# Substitutions in a minibinder for an EthD family reductase

Target, an EthD family reductase from Lichenibacterium ramalinae: MRHTYPVPCLATDRRPVNAASSPRVVPIATRPAPNHAPTGATRSSASTTARQALVSRRARRGPALPHAPREPSMAANVTVLYPNTPGARFDMDYYLAHHMPMVMQRFGAHGMTGWRVVRFEGKPEQTPHGVMATLDFGSTEGIAAALAAEGGPVLADVPNFTDLRPTLMTGEVVGRV

Starting binder, 63 residues: QKLLSLYGIIEIFQEMMDIIIILARPNISPEEKKKAMKKFQKKYKEFKKKVEKLKKEKKKKKQ

A model of the two together, with the target as the first chain:
Amino acid sequence: MRHTYPVPCLATDRRPVNAASSPRVVPIATRPAPNHAPTGATRSSASTTARQALVSRRARRGPALPHAPREPSMAANVTVLYPNTPGARFDMDYYLAHHMPMVMQRFGAHGMTGWRVVRFEGKPEQTPHGVMATLDFGSTEGIAAALAAEGGPVLADVPNFTDLRPTLMTGEVVGRV
Amino acid sequence: QKLLSLYGIIEIFQEMMDIIIILARPNISPEEKKKAMKKFQKKYKEFKKKVEKLKKEKKKKKQ
Repeated sequence: MRHTYPVPCLATDRRPVNAASSPRVVPIATRPAPNHAPTGATRSSASTTARQALVSRRARRGPALPHAPREPSMAANVTVLYPNTPGARFDMDYYLAHHMPMVMQRFGAHGMTGWRVVRFEGKPEQTPHGVMATLDFGSTEGIAAALAAEGGPVLADVPNFTDLRPTLMTGEVVGRV
Repeated sequence: QKLLSLYGIIEIFQEMMDIIIILARPNISPEEKKKAMKKFQKKYKEFKKKVEKLKKEKKKKKQ
């Protein structure tokens, strides 16, 4: 048992209700390693367009527009910053393939609409954080609801990809393109 | 206000995460582990109470 943290909701039944509405399960099983792709001309295949859609790895296409954000609710964000600690473990493959999709699945019922992960490069004195995740929500109330209902399992998964201590911040979205 | 309440919720969640990281350390002693587990349970109760308070405010404000 992966250490149950005192939150026993680690294995909540998260059956994918209505999930798989399209079982395009191209699991991210193919590891996203830096591709030495230049080796195969097959890469420049016409399916690039389809791959582009699939490579958005996060739920396809993301949450298509025509939903939700018509009313100017206070769109909000949770930002998670992991320190740039040389030598520290951060399993980006697990984070992208397992953790963030699980977060999206769990928090989507509470207004999370998308996420983005950025990996920064540089020395700690210039680049004090190495990884940033941003989680978009339709409202600050959605953030609170998501954390209450699903925060435990999300917390319990953190040691599976890192020993770093993240910093969480939240705020309103006050500008966008 | 609402942002202030959410800040408090996020702050407790951050503290819970700090405890989870401590609990996951392979060298943690049994005594430290027991103490950290107790602290986590207290923080989790506090977290849930704050979230419930915010939910009640949301429901009352309902659009």

The site combines a helical stretch of the target, from Thr140 to Pro159, with the loop and strand running from Asp163 to Thr170. It is largely nonpolar, with charges at Glu141 and Arg165, and the binder meets it with two helices. Substitutions are always in the binder, and residues numbered above 63 always belong to the target.

All structures and outcomes here are computed, not measured: each effect comes from comparing predicted interfaces.

## Step 1: L3M, I21Y and F40M

Leu3 touches Glu172, Ile21 touches Arg165, and Phe40 touches the target's Val7. Do these substitutions sacrifice predicted binding strength?

Result: No, it is preserved, and the starting design remains the running best. Met3 reaches Thr140 and Thr170, and Tyr21 hydrogen-bonds to the backbone of Thr162 and Leu164. Losing the contacts with Arg165 and the target's Val7 may offset those gains.

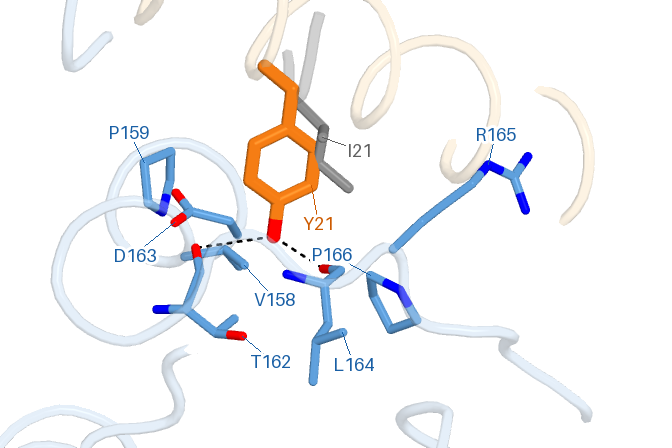
I21Y near Pro159 and Thr162 to Arg165, with the old side chain gray, the new one orange and target residues blue. The close-ups each come from a single predicted structure, whose polar contacts are dashed; the text follows the consensus of the predictions, so the two can differ.

## Step 2: F13W, I20Y and Q41Y

Phe13 lies against Leu147, Gly151, Leu155 and Leu168. Ile20 touches Pro159, while Gln41 has no lasting partner. Is there a predicted binding penalty?

Result: None, and no bonus either, so nothing is kept. The binder repositions, Trp13 loses Leu168, and Tyr20 adds Leu155 and Ala156. Larger rings seem tolerable here.

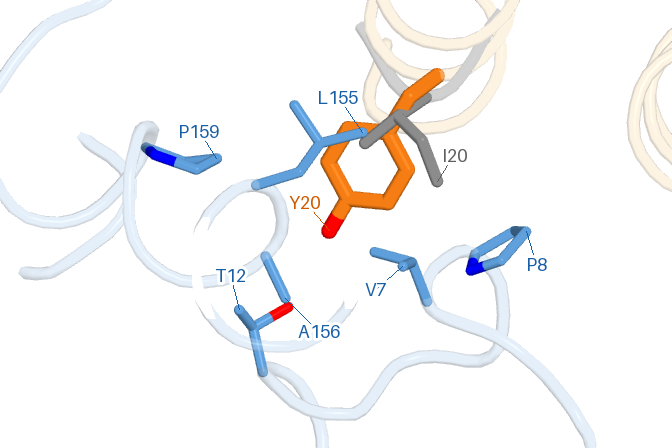
I20Y near Leu155, Ala156 and Pro159, with the old binder overlaid on the new pose.

## Step 3: M17L and F40Y

Met17 meets Leu155, Pro166 and Leu168, and Phe40 meets the target's Val7. Does this pair improve predicted binding, or is it a liability?

Result: It improves predicted binding, and both are kept. Leu17 trades Leu168 for Val158, while Tyr40 grazes Gly152 and Leu155. Branched leucine may fit this nonpolar patch better, though either substitution could be responsible.

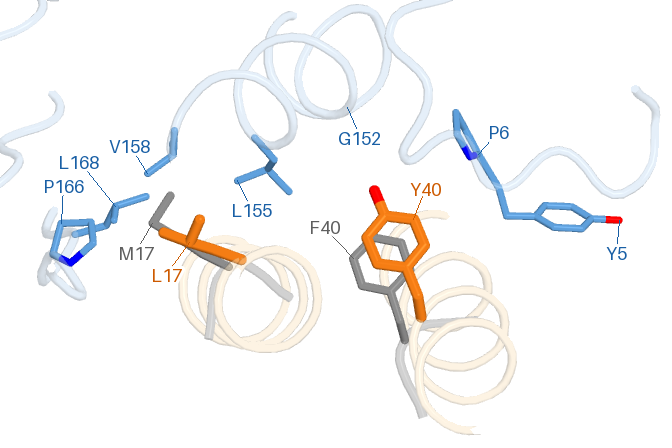
M17L and F40Y with Gly152, Leu155, Val158, Pro166 and Leu168.

## Step 4: L6V and F13E

Leu6 rests against Thr140, Ile143, Ala144 and Thr170, and Phe13 sits among the target's leucines. Compared with the running best, does predicted binding improve?

Result: No, it declines sharply, and both are dropped. The binder cannot be placed reliably. Burying a charge among leucines is probably costly, and shortening Leu6 may add to the damage.

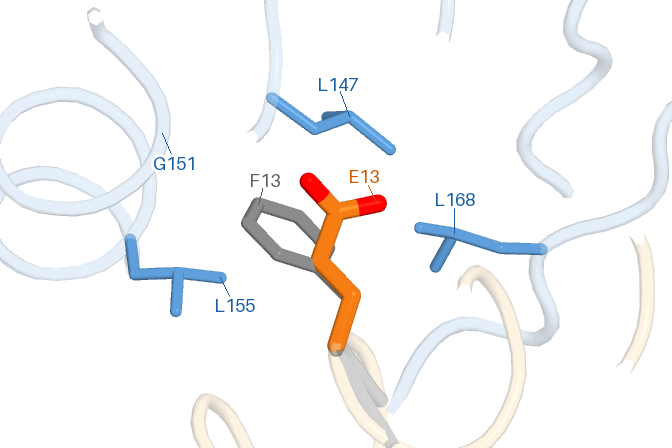
F13E overlaid on the earlier pose, beside Leu147, Gly151, Leu155 and Leu168.

## Step 5: L54Y

Leu54, in the second helix, only brushes Ala144. Is L54Y predicted to enhance affinity, reduce it or leave it unchanged?

Result: Predicted affinity is enhanced, and Tyr54 is kept. It contacts Thr140, Glu141 and Ala144 and hydrogen-bonds to Thr140. A long ring with a polar tip likely suits this partly polar edge.

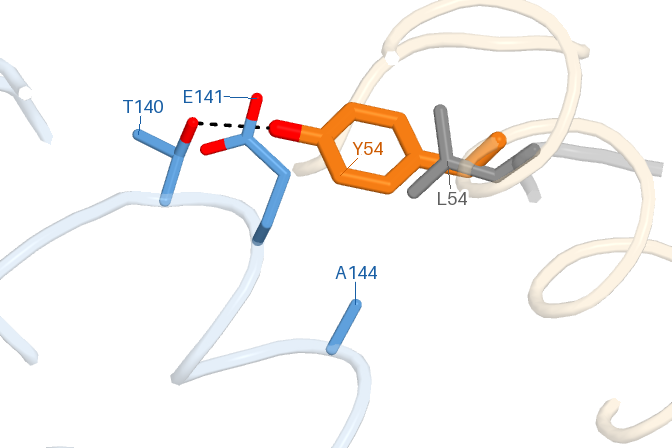
L54Y beside Thr140, Glu141 and Ala144.

## Step 6: A24V

Ala24 sits against Pro159. Is predicted binding lost with A24V?

Result: Yes, it declines, so Ala24 stays. Valine still touches Pro159, and the contacts do not explain the decline. Crowding or valine's weaker preference for helices could contribute.

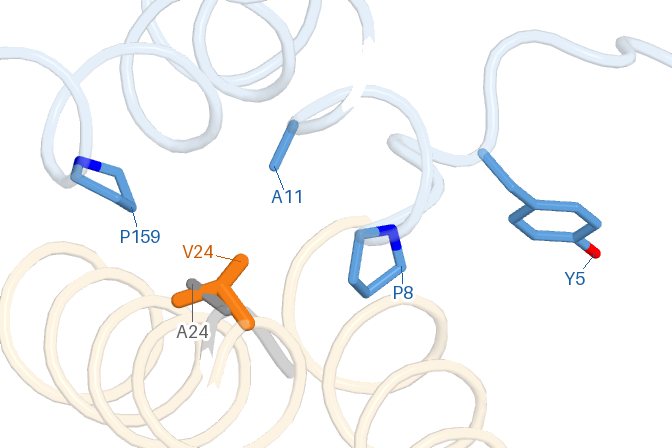
A24V near the target's Pro8 and Pro159.

## Step 7: I21L and Q41D

Ile21 leans on Arg165, while Gln41 makes no stable contact. Does this pair sacrifice predicted binding strength?

Result: No, predicted strength improves, and both are kept. The binder moves, but Leu21 still meets Arg165 and Asp41 stays unengaged, so the contacts offer no clear explanation.

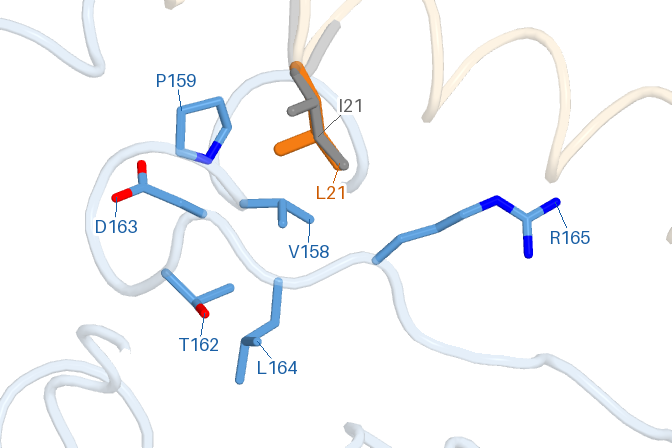
I21L near Pro159, Leu164 and Arg165, with the old binder overlaid on the new pose.

## Step 8: Q14Y

Gln14 hydrogen-bonds to the backbone of Pro166 and Leu168 and touches Thr167. Is there a predicted binding penalty from Q14Y?

Result: Yes, a large one, so Gln14 stays. No dependable binding position emerges. Glutamine's amide can both donate and accept hydrogen bonds along a strand edge, an arrangement bulky tyrosine probably cannot reproduce.

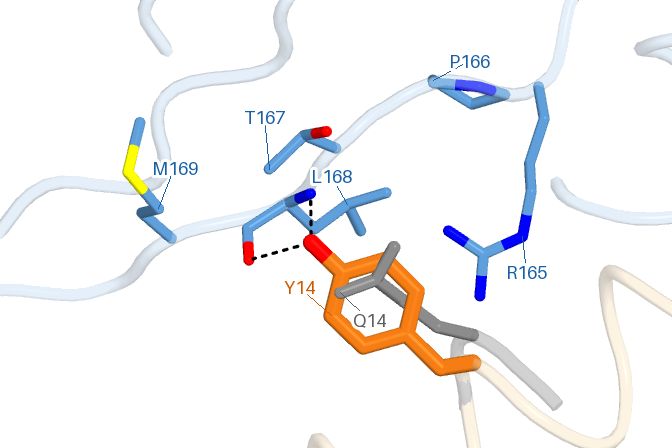
Q14Y beside Pro166, Thr167 and Leu168.

## Step 9: I19N

Ile19 has no consistent target partner. Does I19N improve predicted binding, or is it a liability?

Result: Neither; it is predicted to be neutral and is not kept. The binder shifts, but Asn19 also stays clear of the target, which likely explains the indifference.

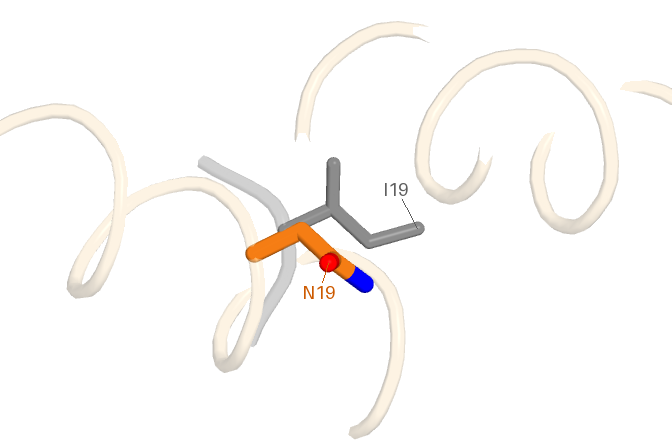
I19N, with no target residue close enough to draw.

## Step 10: K55L and K62R

Lys55 lacks a regular partner, and Lys62 skims Glu71 and Glu141. Does this pair improve predicted binding over the running best?

Result: Yes, it improves, and both are kept. In an adjusted pose, Leu55 lies against Glu141 and Ala145, and Arg62 forms a salt bridge with Glu141. Added packing and charge pairing could each help.

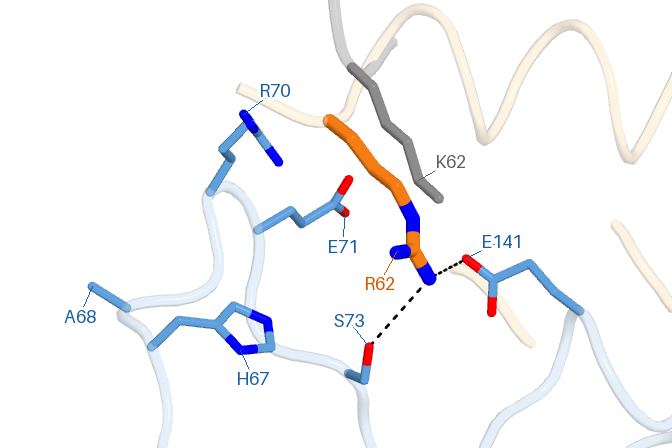
K62R near Glu71, Ser73 and Glu141.

## Step 11: K50M and K58Q

Lys50 is unengaged, while Lys58 touches Glu141. How does this pair affect predicted affinity: up, down or neither?

Result: Predicted affinity is about the same, and both lysines stay. The binder shifts, Met50 finds no partner, and Gln58 still touches Glu141. The charge at position 58 appears dispensable, perhaps because Arg62 already pairs with that glutamate.

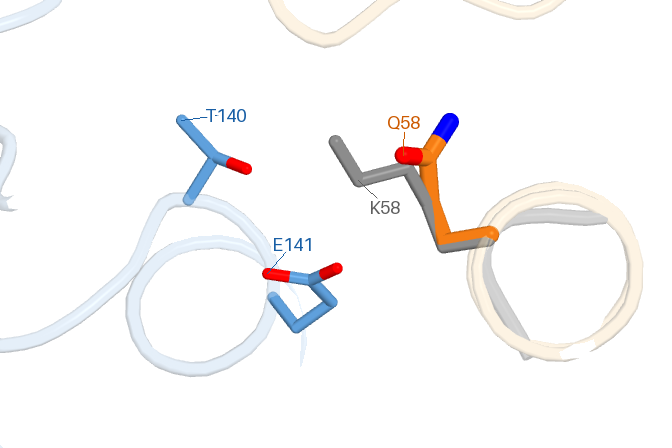
K58Q beside Thr140 and Glu141.

## Step 12: Y40F and L55E

Tyr40 grazes Gly152 and Leu155, while Leu55 covers Glu141 and Ala145. Is predicted binding lost with this pair?

Result: Yes, it declines, and neither is kept. Phe40 retains the light contacts, but Glu55 only brushes Ala145, and Tyr54 no longer nestles against Thr140. Repulsion between Glu55 and Glu141 is a plausible cause, though untested alone.

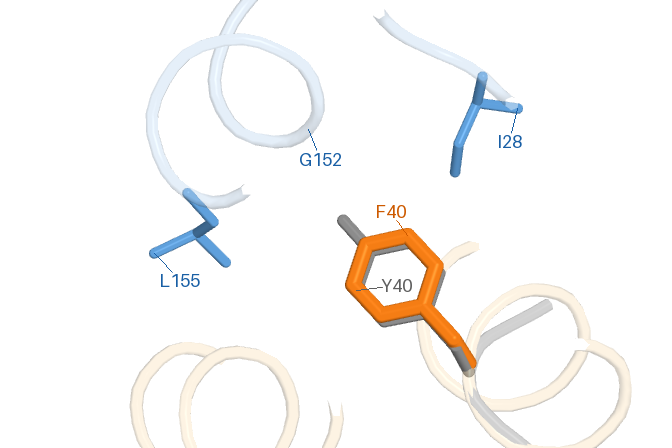
Y40F near Gly152 and Leu155, with the old binder overlaid on the new pose.

## Step 13: Q14Y and Q63E

Gln14 bonds to the backbone of Pro166 and Leu168, while the terminal Gln63 is free of the target. Does this pair sacrifice predicted binding strength?

Result: Yes, a great deal, and both are dropped. Tyr14 bonds to Leu168 but not Pro166, and the displaced binder loses contacts with Val158 and Arg165. Glu63 stays unengaged, so step 8 points to Q14Y as the likely cause.

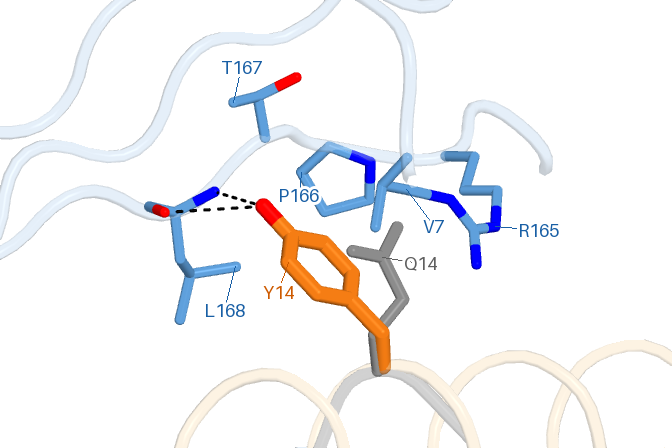
Q14Y beside Arg165 to Leu168, with the old binder overlaid on the new pose.

## Step 14: F13H and Y54M

Phe13 occupies the leucine-lined patch, and Tyr54 hydrogen-bonds to Thr140. Is there a predicted binding penalty?

Result: Yes, a heavy one, so neither is kept. Met54 touches Thr140 without the hydrogen bond, and His13 loses Leu168. Trp13 also lost Leu168 in step 2 with no net penalty, so histidine's polarity and smaller size may matter more.

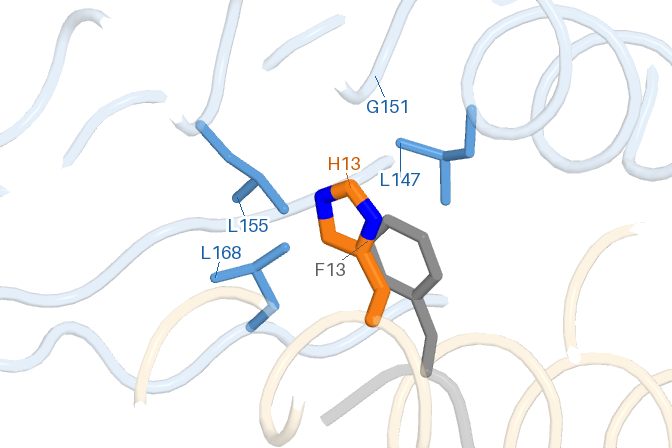
F13H among Leu147, Gly151, Leu155 and Leu168.

## Step 15: K33R

Lys33 has no persistent contact with the target. Is K33R a predicted improvement or a liability?

Result: Neither, and Lys33 stays. Although the binder moves, Arg33 finds no partner either, as might be expected of a conservative swap outside the site.

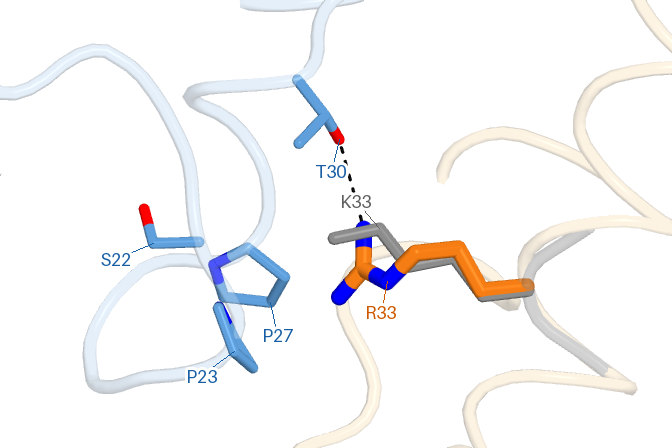
K33R near the target's Ser22, Pro23, Pro27 and Thr30, with the old binder overlaid on the new pose.

## Step 16: L21E and L55M

Leu21 rests on Arg165, and Leu55 on Glu141 and Ala145. Does predicted binding improve on the running best?

Result: No, it declines, and both leucines stay. The binder shifts, Glu21 forms no salt bridge with Arg165, and Met55 loses Ala145. Reduced nonpolar packing at either position could account for this.

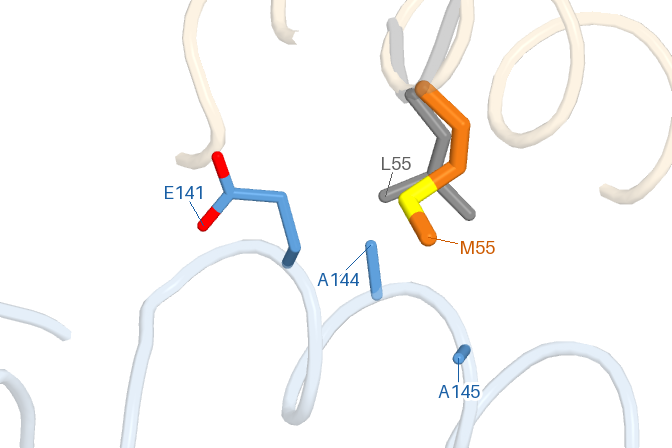
L55M near Glu141, Ala144 and Ala145, with the old binder overlaid on the new pose.

## Step 17: F13L and Y54S

Phe13 spans Leu147, Gly151, Leu155 and Leu168, while Tyr54 engages Thr140 and Ala144. Is this pair predicted to be affinity-enhancing, affinity-reducing or neutral?

Result: Strongly affinity-reducing in the prediction, so both are dropped. Leu13 loses Gly151 and Leu168, Ser54 falls out of contact, and neighbouring Leu55 disengages too. Both replacements are probably too small, but their effects cannot be separated.

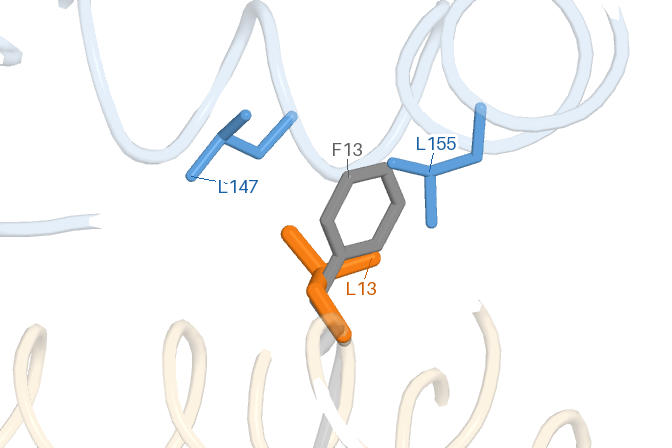
F13L beside Leu147 and Leu155, with the old binder overlaid on the new pose.

## Step 18: I10V, Y44S and F47L

Ile10 touches Leu168 and Thr170, Tyr44 skims Ala148 and Gly152, and Phe47 meets Leu147 and Ala148. Is predicted binding lost?

Result: No, it is gained, and all three are kept. Val10 retains only Leu168, Ser44 leaves the interface, and Leu47 makes lighter contact. Thinner contacts do not explain a gain, though less bulk may let the repositioned binder settle better.

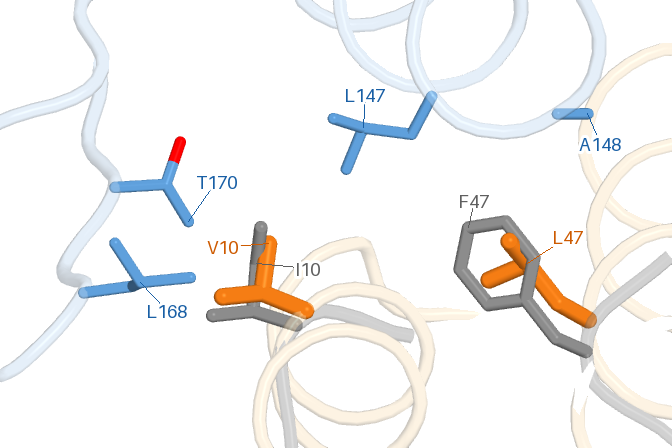
I10V and F47L with Leu147, Ala148, Leu168 and Thr170.

## The resulting design

The overall best carries the substitutions from steps 3, 5, 7, 10 and 18. It is predicted to bind far better than the start, with a confidently modelled interface.

Final sequence: QKLLSLYGIVEIFQEMLDIILILARPNISPEEKKKAMKKYDKKSKELKKKVEKYLKEKKKKRQ

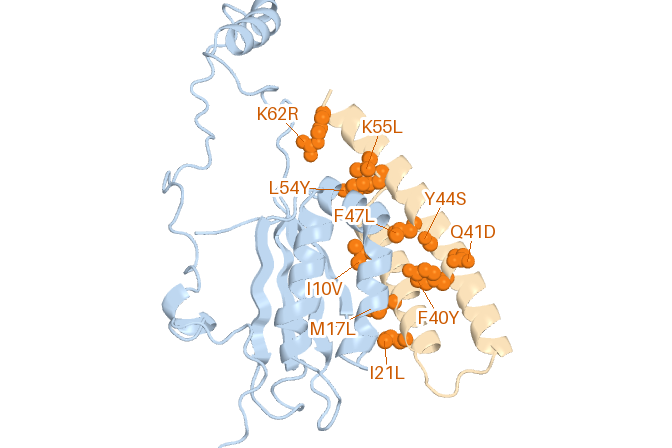
The final complex, with the target pale blue, the binder pale orange and side chains that differ from the start as orange spheres.

## What the predictions favor

On the binder's first helix, the predictions favor Gln14 for bonding to the backbone of Pro166 and Leu168, and a large nonpolar ring at position 13 among Leu147, Leu155 and Leu168. Leucines at 6, 17 and 21 supply surrounding packing, Asp18 pairs with Arg165, and small Ala24 suits Pro159.

On the second helix, they favor Tyr54 reaching Thr140, with Leu55 and Arg62 beside Glu141. Smaller side chains at 10, 44 and 47 do well as a group.

The clearest substitutions to avoid are Q14Y and A24V. Combined substitutions also argue against polar or smaller residues at 13, removing the ring at 54, and glutamate at 21 or 55. Of these position-specific preferences, only those at 14, 24 and 54 have support from single substitutions.